A glutamate, charged amid mostly greasy neighbours, marked our site on a bacterial 3-hydroxyacyl-ACP dehydratase. It sat on a helix, beside a strand whose backbone was free to pair with a partner.

The target's sequence was: MLIGSEEIRRLVPHAGGMCLIDIVLQWDHESIHCRSTSHQNSDHPLRRDGQLSALHAFEYAAQAAAIHGALLARVNAVAARAGYLGALRHANLAIRRLDTIAGPLDVNARLLIGDRGNAIYACQVAAAGSVVAEARITIVERPAIEPCGDD

The starting minibinder, 66 residues long, was: MDEINFSIVIEPTEEEIKKAEEVLKSGKFDLDKMDEIAKSLAKDPSEAAIIIYTLFLRSLLFFLNR

Here is the predicted structure of the unmutated complex.
Amino acid sequence: MLIGSEEIRRLVPHAGGMCLIDIVLQWDHESIHCRSTSHQNSDHPLRRDGQLSALHAFEYAAQAAAIHGALLARVNAVAARAGYLGALRHANLAIRRLDTIAGPLDVNARLLIGDRGNAIYACQVAAAGSVVAEARITIVERPAIEPCGDD
Amino acid sequence: MDEINFSIVIEPTEEEIKKAEEVLKSGKFDLDKMDEIAKSLAKDPSEAAIIIYTLFLRSLLFFLNR
Repeated sequence: MLIGSEEIRRLVPHAGGMCLIDIVLQWDHESIHCRSTSHQNSDHPLRRDGQLSALHAFEYAAQAAAIHGALLARVNAVAARAGYLGALRHANLAIRRLDTIAGPLDVNARLLIGDRGNAIYACQVAAAGSVVAEARITIVERPAIEPCGDD
Repeated sequence: MDEINFSIVIEPTEEEIKKAEEVLKSGKFDLDKMDEIAKSLAKDPSEAAIIIYTLFLRSLLFFLNR
């Protein structure tokens, strides 16, 4: 199920150049696979001195998880839950810079635990079939203010 | 190629959340330079800590604006 950048911008709060994900290639109730070439943009908002640190791969992973949560909420006809980054664990980077990667980034997030308090995703960012970044990301979810009362 | 292995837990205390909220709600910051805010809040000034704290701050800002 393909979801393009125009729809992605409606699913997540990131605006302009900070919407890093170009397309959702596939997703289901447990996982999402996204792709992006934004790391190649010379005007990437996270570049410093012309370089994009590979540590920013975790921003890509966080956005993939956020998109997944928004998609789940939409197909279940419920309000999206607000959340913030609670943890980054078991992080590994194979490279120092994303801006040197010629091909697209593949961003995969798999939901390991999802309940009313937390969502934990196993995330990988890959290029040309090789994992360049991986981590477990915890999203601390809170009830959105919009669903007042008993929803 | 350099390989970096680390583990970090971002579980801010209530006091840390309150401080971050005060800064973010003040509106006296540049979204493009949130790493400067992260640097002032991080206990460890390493590049990794600063970048990860910036992820936290952006996520908290989005949470606060909902």

Every structure and binding outcome here was computed, and none was measured.

That glutamate, the target's Glu59, formed a salt bridge with Arg58 on the binder's third helix. The same helix covered the target's Leu55, Phe58, Tyr84 and Leu85, while the binder's strand ran along target Gly86 to Arg89. This design was our first running best.

In round one, with leucine in place of Ile4 and threonine in place of Ile8, the binder was predicted to bind less tightly. Binder Ile4, in the opening loop, and Ile8, in the strand, had packed against target Leu93 and Leu88 respectively, each also pairing through its backbone. The variant found no reliable placement. Polar threonine may have suited Leu88 poorly, but neither substitution was tested alone.

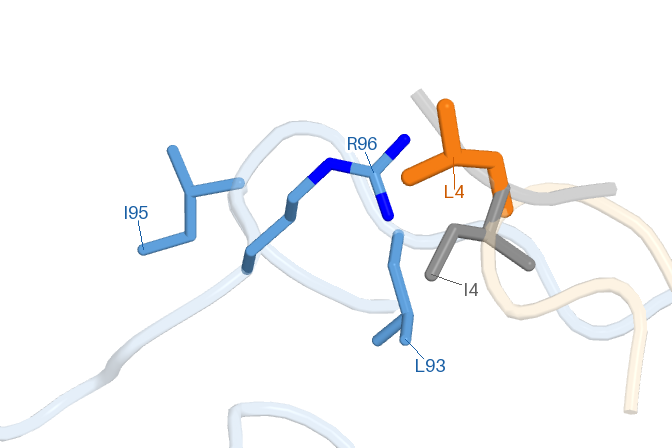
Leucine in place of binder Ile4, with the old side chain gray, the new one orange, and target Leu93, Ile95 and Arg96 blue. The close-ups each come from a single predicted structure, whose polar contacts are dashed; the text follows the consensus of the predictions, so the two can differ.

Should glycine stand in place of Ile10 and phenylalanine in place of Ile17, round two predicted, recognition would deteriorate. The binder's Ile10 had rested on target Leu85 and paired with Gly86, whereas its Ile17, in the first helix, had no steady contact. No convincing complex emerged, perhaps because glycine removed packing and loosened the strand.

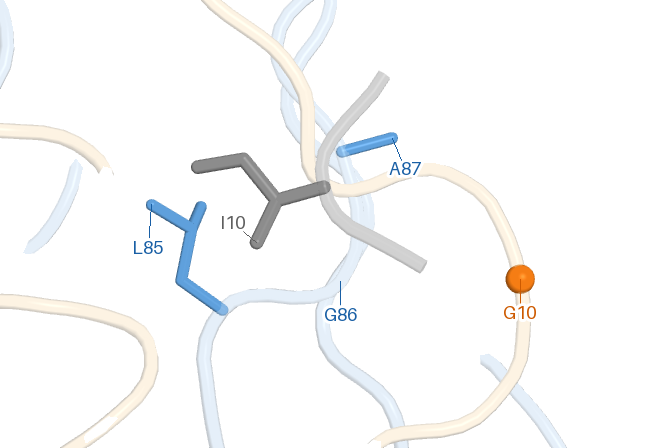
Glycine in place of binder Ile10, laid onto the earlier pose, near target Leu85, Gly86 and Ala87.

Introducing tryptophan in place of Glu47 and histidine in place of Leu55 lowered predicted binding in round three. On the binder's third helix, Glu47 had only grazed target Ser53, but Leu55 had nestled against target Phe58, Glu59 and Leu85. The new arrangement was uncertain, though a polar ring in that largely greasy spot seemed the likelier culprit.

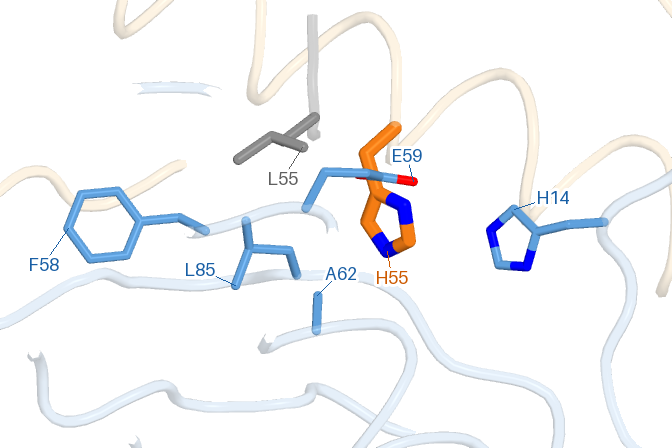
Histidine in place of binder Leu55, near target Phe58, Glu59 and Leu85.

With glutamine in place of Ile51 and methionine in place of Arg66, round four's binder appeared weaker in the prediction. Its helical Ile51 had covered target Leu55 and His56, while its terminal Arg66 merely brushed target Pro13 and Ala82. The variant could not be placed with confidence, plausibly because glutamine made poorer hydrophobic cover.

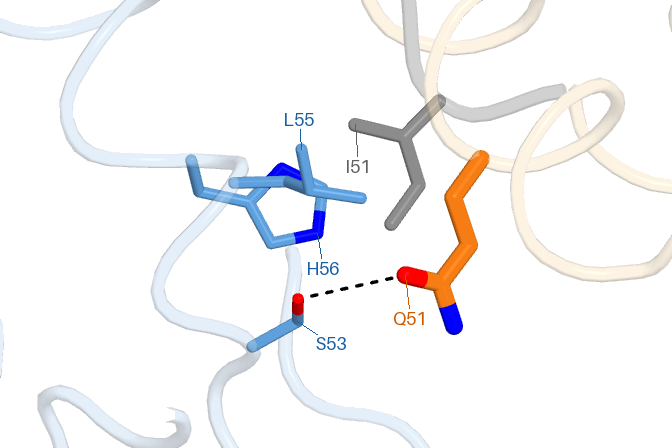
Glutamine in place of binder Ile51, near target Ser53, Leu55 and His56.

Should glutamate go in place of Asp35 and aspartate in place of Glu47, as in round five, recognition was expected to continue about unaltered. On the binder's second helix, the longer acid kept the salt bridge to target Arg48, and binder position 47 lost only its faint touch on target Ser53. The start remained the running best.

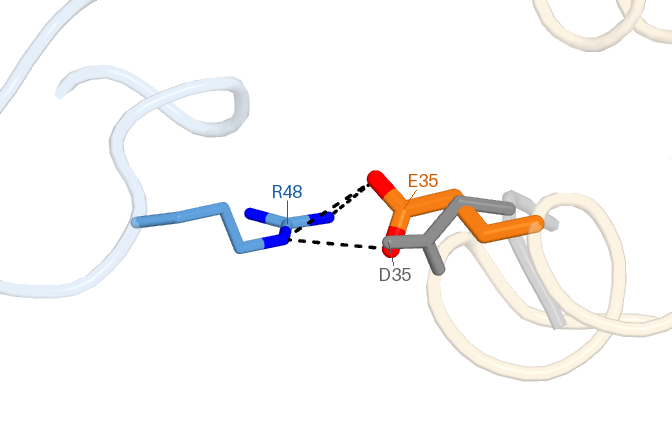
Glutamate in place of binder Asp35, near target Arg48.

Introducing tyrosine in place of Val9 and methionine in place of Ile10 lowered computed binding in round six. These binder strand residues had leaned on target Arg89 and Leu85 respectively, and the variant had no dependable pose. Both originals were beta-branched, forking close to the backbone in a way that favors strands, so their loss may have unsettled the pairing.

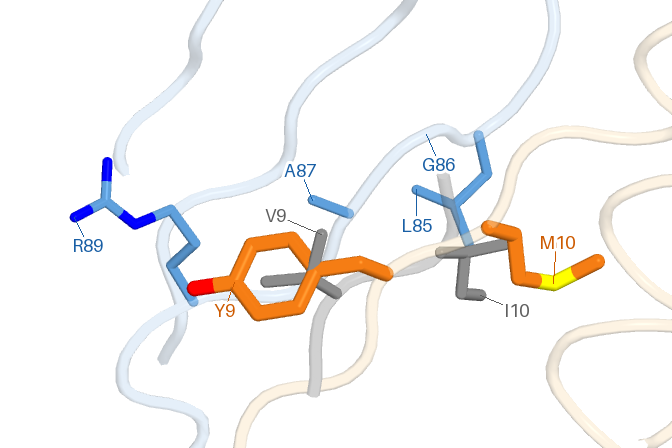
Tyrosine and methionine in place of binder Val9 and Ile10, near target Leu85 and Arg89.

In round seven, with aspartate in place of Asn5 and leucine in place of Phe56, the binder was modelled as binding less tightly. Its loop residue Asn5 had scarcely reached target Ala91 and Asn92, while its helical Phe56 had lain against target Tyr84. Losing that aromatic partnership might have been responsible, but the new contacts were too uncertain to read.

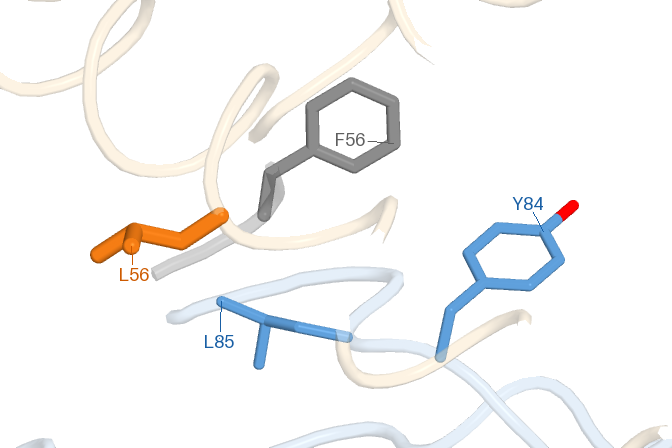
Leucine in place of binder Phe56, laid onto the earlier pose, near target Tyr84 and Leu85.

Should isoleucine stand in place of Leu55, round eight predicted, recognition would improve. The binder's new side chain met the same target residues as the old: Phe58, Glu59 and Leu85. The contacts therefore did not explain the gain, although isoleucine's different branching may have fitted more snugly. This became the running best.

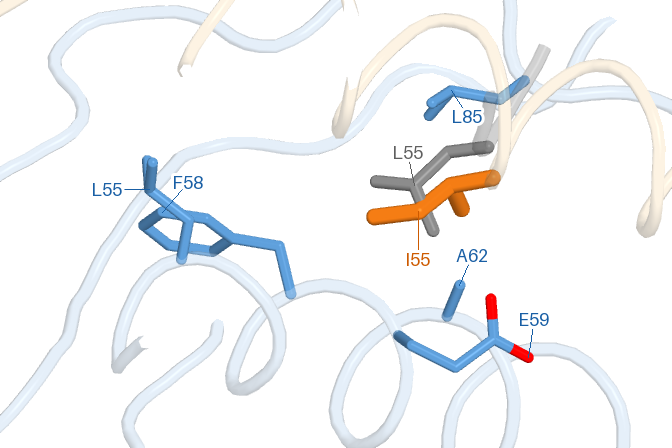
Isoleucine in place of binder Leu55, near target Phe58, Glu59 and Leu85.

Introducing phenylalanine in place of Ile4 and aspartate in place of Val9 raised predicted binding in round nine. Binder position 4 traded a backbone bond with target Leu93 for packing against Leu93, Ile95 and Arg96. Binder Val9 had by then only skimmed the target strand, whereas Asp9 lay against target Arg89, a suitable neighbour for an acid, and hydrogen-bonded to the backbone of His90. The pose also shifted, pairing binder Ile8 with target Ala91 and binder Ile10 with target Leu88. Neither substitution could claim sole credit, and both were carried forward.

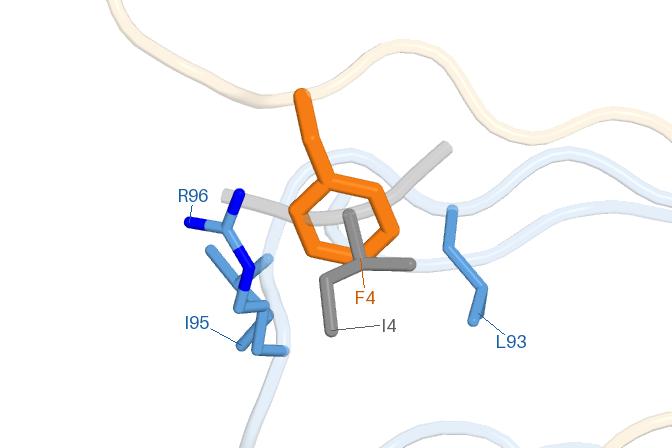
Phenylalanine in place of binder Ile4, the old binder laid onto the new pose, near target Leu93, Ile95 and Arg96.

With aspartate in place of Phe6 and arginine in place of Ser7, round ten's binder was predicted to bind more tightly. In its opening loop, position 6 gave up packing against target Leu55 and Leu93, and a backbone bond to the latter, for a light touch on Ala91. Binder position 7 exchanged a hydrogen bond to target Asn92 for packing against His90.

Meanwhile binder Ile52, Ile55 and Phe56 picked up target Phe58, Leu85 and Tyr84 respectively, though some other contacts lapsed. A better seated helix may have outweighed the losses. Both substitutions joined the running best.

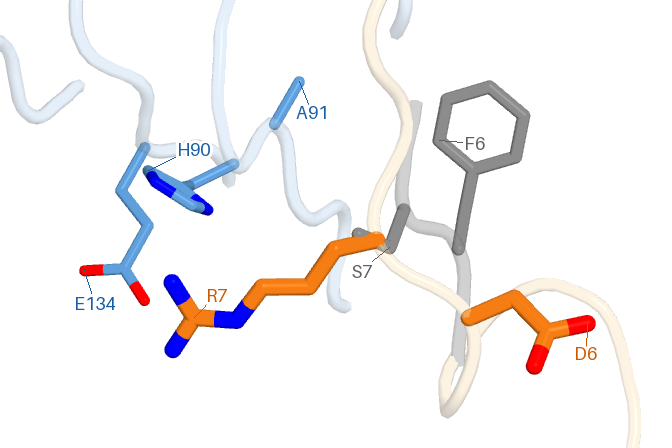
Aspartate and arginine in place of binder Phe6 and Ser7, the old binder laid onto the new pose, near target His90 and Ala91.

Should asparagine go in place of Ile8 and tyrosine in place of Ile55, as in round eleven, recognition was expected to deteriorate sharply. Binder Ile8 had paired with the backbone of target His90 and Ala91, and binder Ile55 had occupied the patch around target Phe58. No trustworthy pose remained. A poor strand former and a bulky ring could each have contributed.

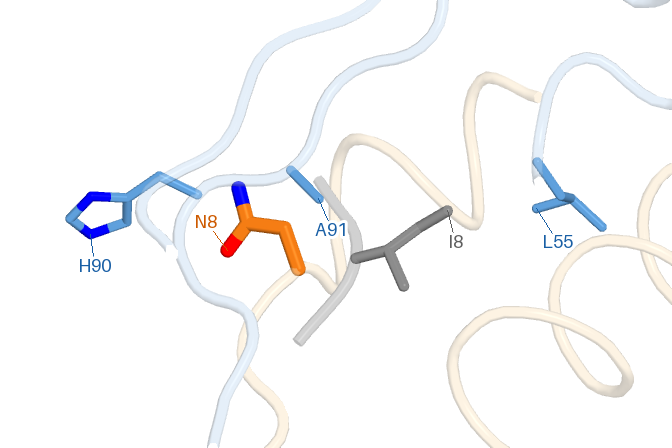
Asparagine in place of binder Ile8, near target Leu55, His90 and Ala91.

Introducing valine in place of Ile10 and valine in place of Leu60 greatly lowered predicted binding in round twelve. The binder's Ile10 had paired with target Leu88, and its helical Leu60 had rested on target Tyr84. The variant's placement was unresolved. Valine's shorter reach, or its discomfort in helices, might have mattered.

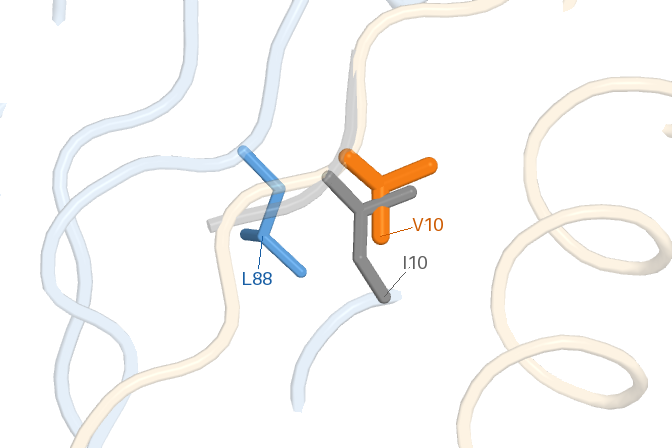
Valine in place of binder Ile10, near target Leu88.

In round thirteen, with threonine in place of Ile55 and arginine in place of Phe56, the modelled binder bound far less tightly. These neighbours had together covered target Phe58, Glu59, Tyr84 and Leu85. No clear pose survived, and a hydroxyl and a charge presumably made poor partners for that mostly hydrophobic surface.

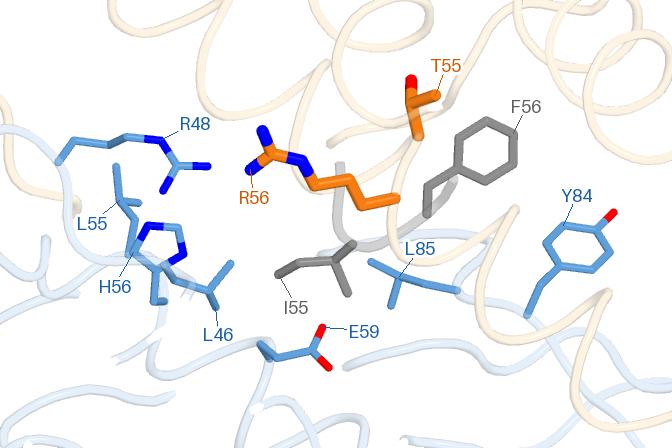
Threonine and arginine in place of binder Ile55 and Phe56, laid onto the earlier pose, near target Glu59, Tyr84 and Leu85.

Should leucine stand in place of Phe4 and tyrosine in place of Ile55, round fourteen predicted, recognition would deteriorate severely. Binder position 4, by now peripheral, went from grazing target Asn92 to grazing Arg96. The tyrosine hydrogen-bonded to target His56 and packed against it and Glu59, but left Phe58 and Leu85. Binder Arg58 also lost target Met18 and Glu59. The new polar bond apparently could not repay the lost packing.

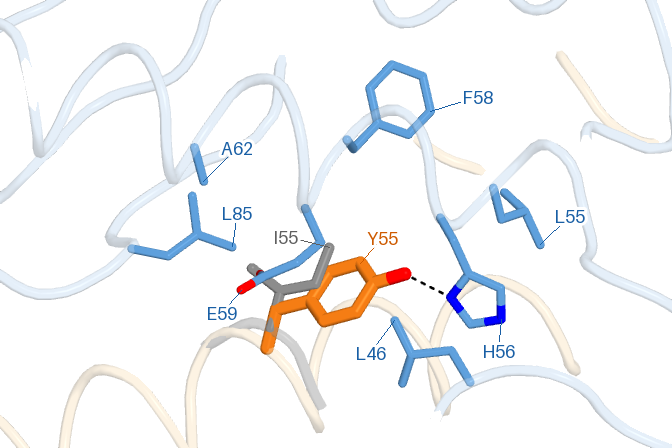
Tyrosine in place of binder Ile55, near target His56, Phe58, Glu59 and Leu85.

Introducing glutamine in place of Ser59 lowered computed binding in round fifteen. On the binder's third helix, both residues touched target Tyr84 and hydrogen-bonded to the backbone of Leu85, so the contacts offered no explanation. Possibly the longer, more flexible side chain cost more to hold where serine already reached.

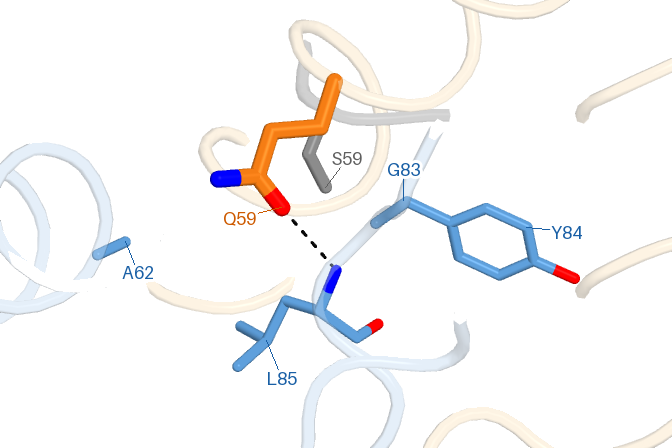
Glutamine in place of binder Ser59, near target Tyr84 and Leu85.

With glutamine in place of Phe56 and tyrosine in place of Ser59, round sixteen's binder was predicted to bind far less tightly. Both originals had met target Tyr84, and the serine had bonded to the backbone of target Leu85. The variant lacked a credible pose, perhaps through lost aromatic packing at one position and crowding at the other.

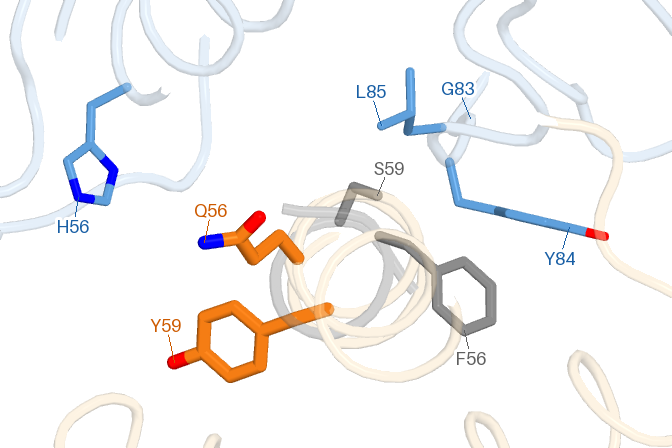
Glutamine and tyrosine in place of binder Phe56 and Ser59, laid onto the earlier pose, near target Tyr84 and Leu85.

Should lysine go in place of Phe4 and alanine in place of Arg58, as in round seventeen, recognition was expected to continue much as before. The lysine made no steady contact where phenylalanine had brushed target Asn92. The alanine hardly reached target Met18 and Glu59, giving up arginine's packing and salt bridge, and some helix packing elsewhere went too.

New contacts may have compensated, since binder Glu21 bridged to target Arg142 and binder Phe29 met target Met18 and Pro45. The bridge to target Glu59 thus seemed dispensable here. The running best stayed unchanged.

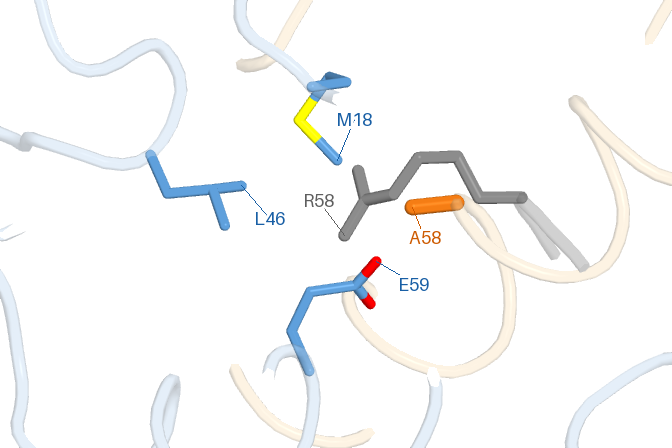
Alanine in place of binder Arg58, near target Met18, Leu46 and Glu59.

Introducing lysine in place of Ile55 lowered predicted binding steeply in round eighteen. The lysine formed a salt bridge with target Glu59 and a hydrogen bond with His56, but abandoned Phe58 and Leu85. Binder Arg58 lost target Met18 and Glu59, and binder Ile8 lost its backbone bond to target His90. Matching the glutamate's charge seemed a poor trade for hydrophobic fit.

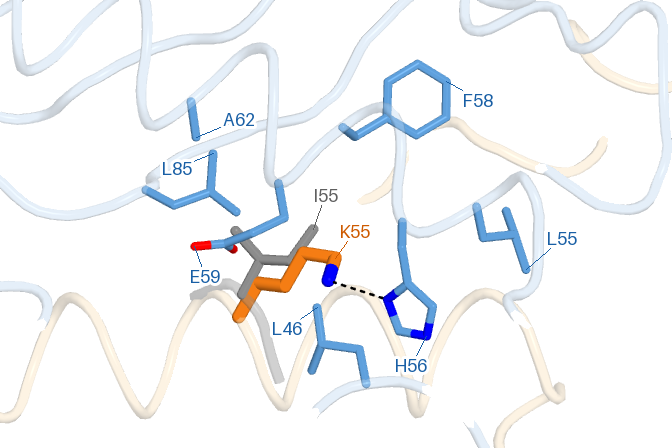
Lysine in place of binder Ile55, near target His56, Phe58, Glu59 and Leu85.

In round nineteen, with isoleucine in place of Leu60, the binder was computed to bind far less tightly. The new residue still touched target Tyr84, but binder Phe56 moved from that ring to target Leu85, and binder Ile52 and Ile55 lost target Phe58 and Leu85 respectively. Fresh contacts from binder Phe4 and Ile17 evidently did not compensate. Beta-branching at this position may have unseated the helix.

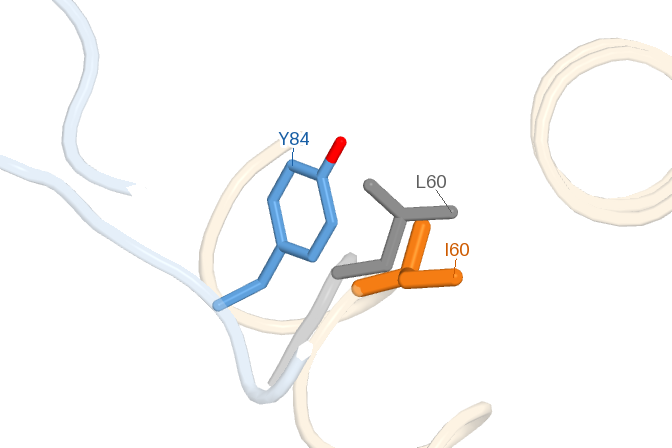
Isoleucine in place of binder Leu60, near target Tyr84.

The best design overall came from round ten, and its sequence was: MDEFNDRIDIEPTEEEIKKAEEVLKSGKFDLDKMDEIAKSLAKDPSEAAIIIYTIFLRSLLFFLNR

It carried Phe4, Asp6, Arg7, Asp9 and Ile55 as its substitutions, and was predicted to bind far better than the start, through a confidently modelled interface.

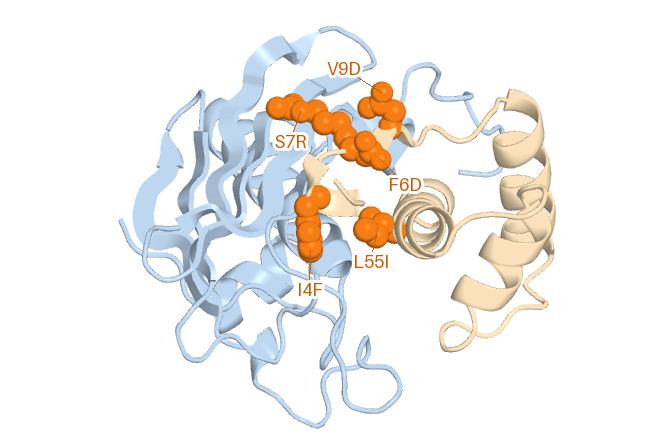
The whole final complex, target pale blue and binder pale orange, with side chains that differ from the start as orange spheres.

So what did this target want? The predictions favored a binder strand paired with the target's Leu88 to Ala91, with isoleucines at binder positions 8 and 10 and acids at 9 and 11 beside target Arg89. Asp9 and the binder's loop substitutions arrived in pairs, so their individual worth stayed open.

On the binder's third helix, the predictions favored Ile51, Ile52 and especially Ile55 over the target's Leu55, Phe58 and Leu85. Around target Tyr84 they preferred the binder's aromatic Phe56, small hydrogen-bonding Ser59 and Leu60. Binder Phe62 and Phe63 added packing but were never varied.

The predictions argued against glycine or polar residues in place of the binder's strand isoleucines, bulk at its position 59, and beta-branching at 60. Above all, they disfavored polar or charged side chains at binder position 55, however inviting the target's glutamate looked.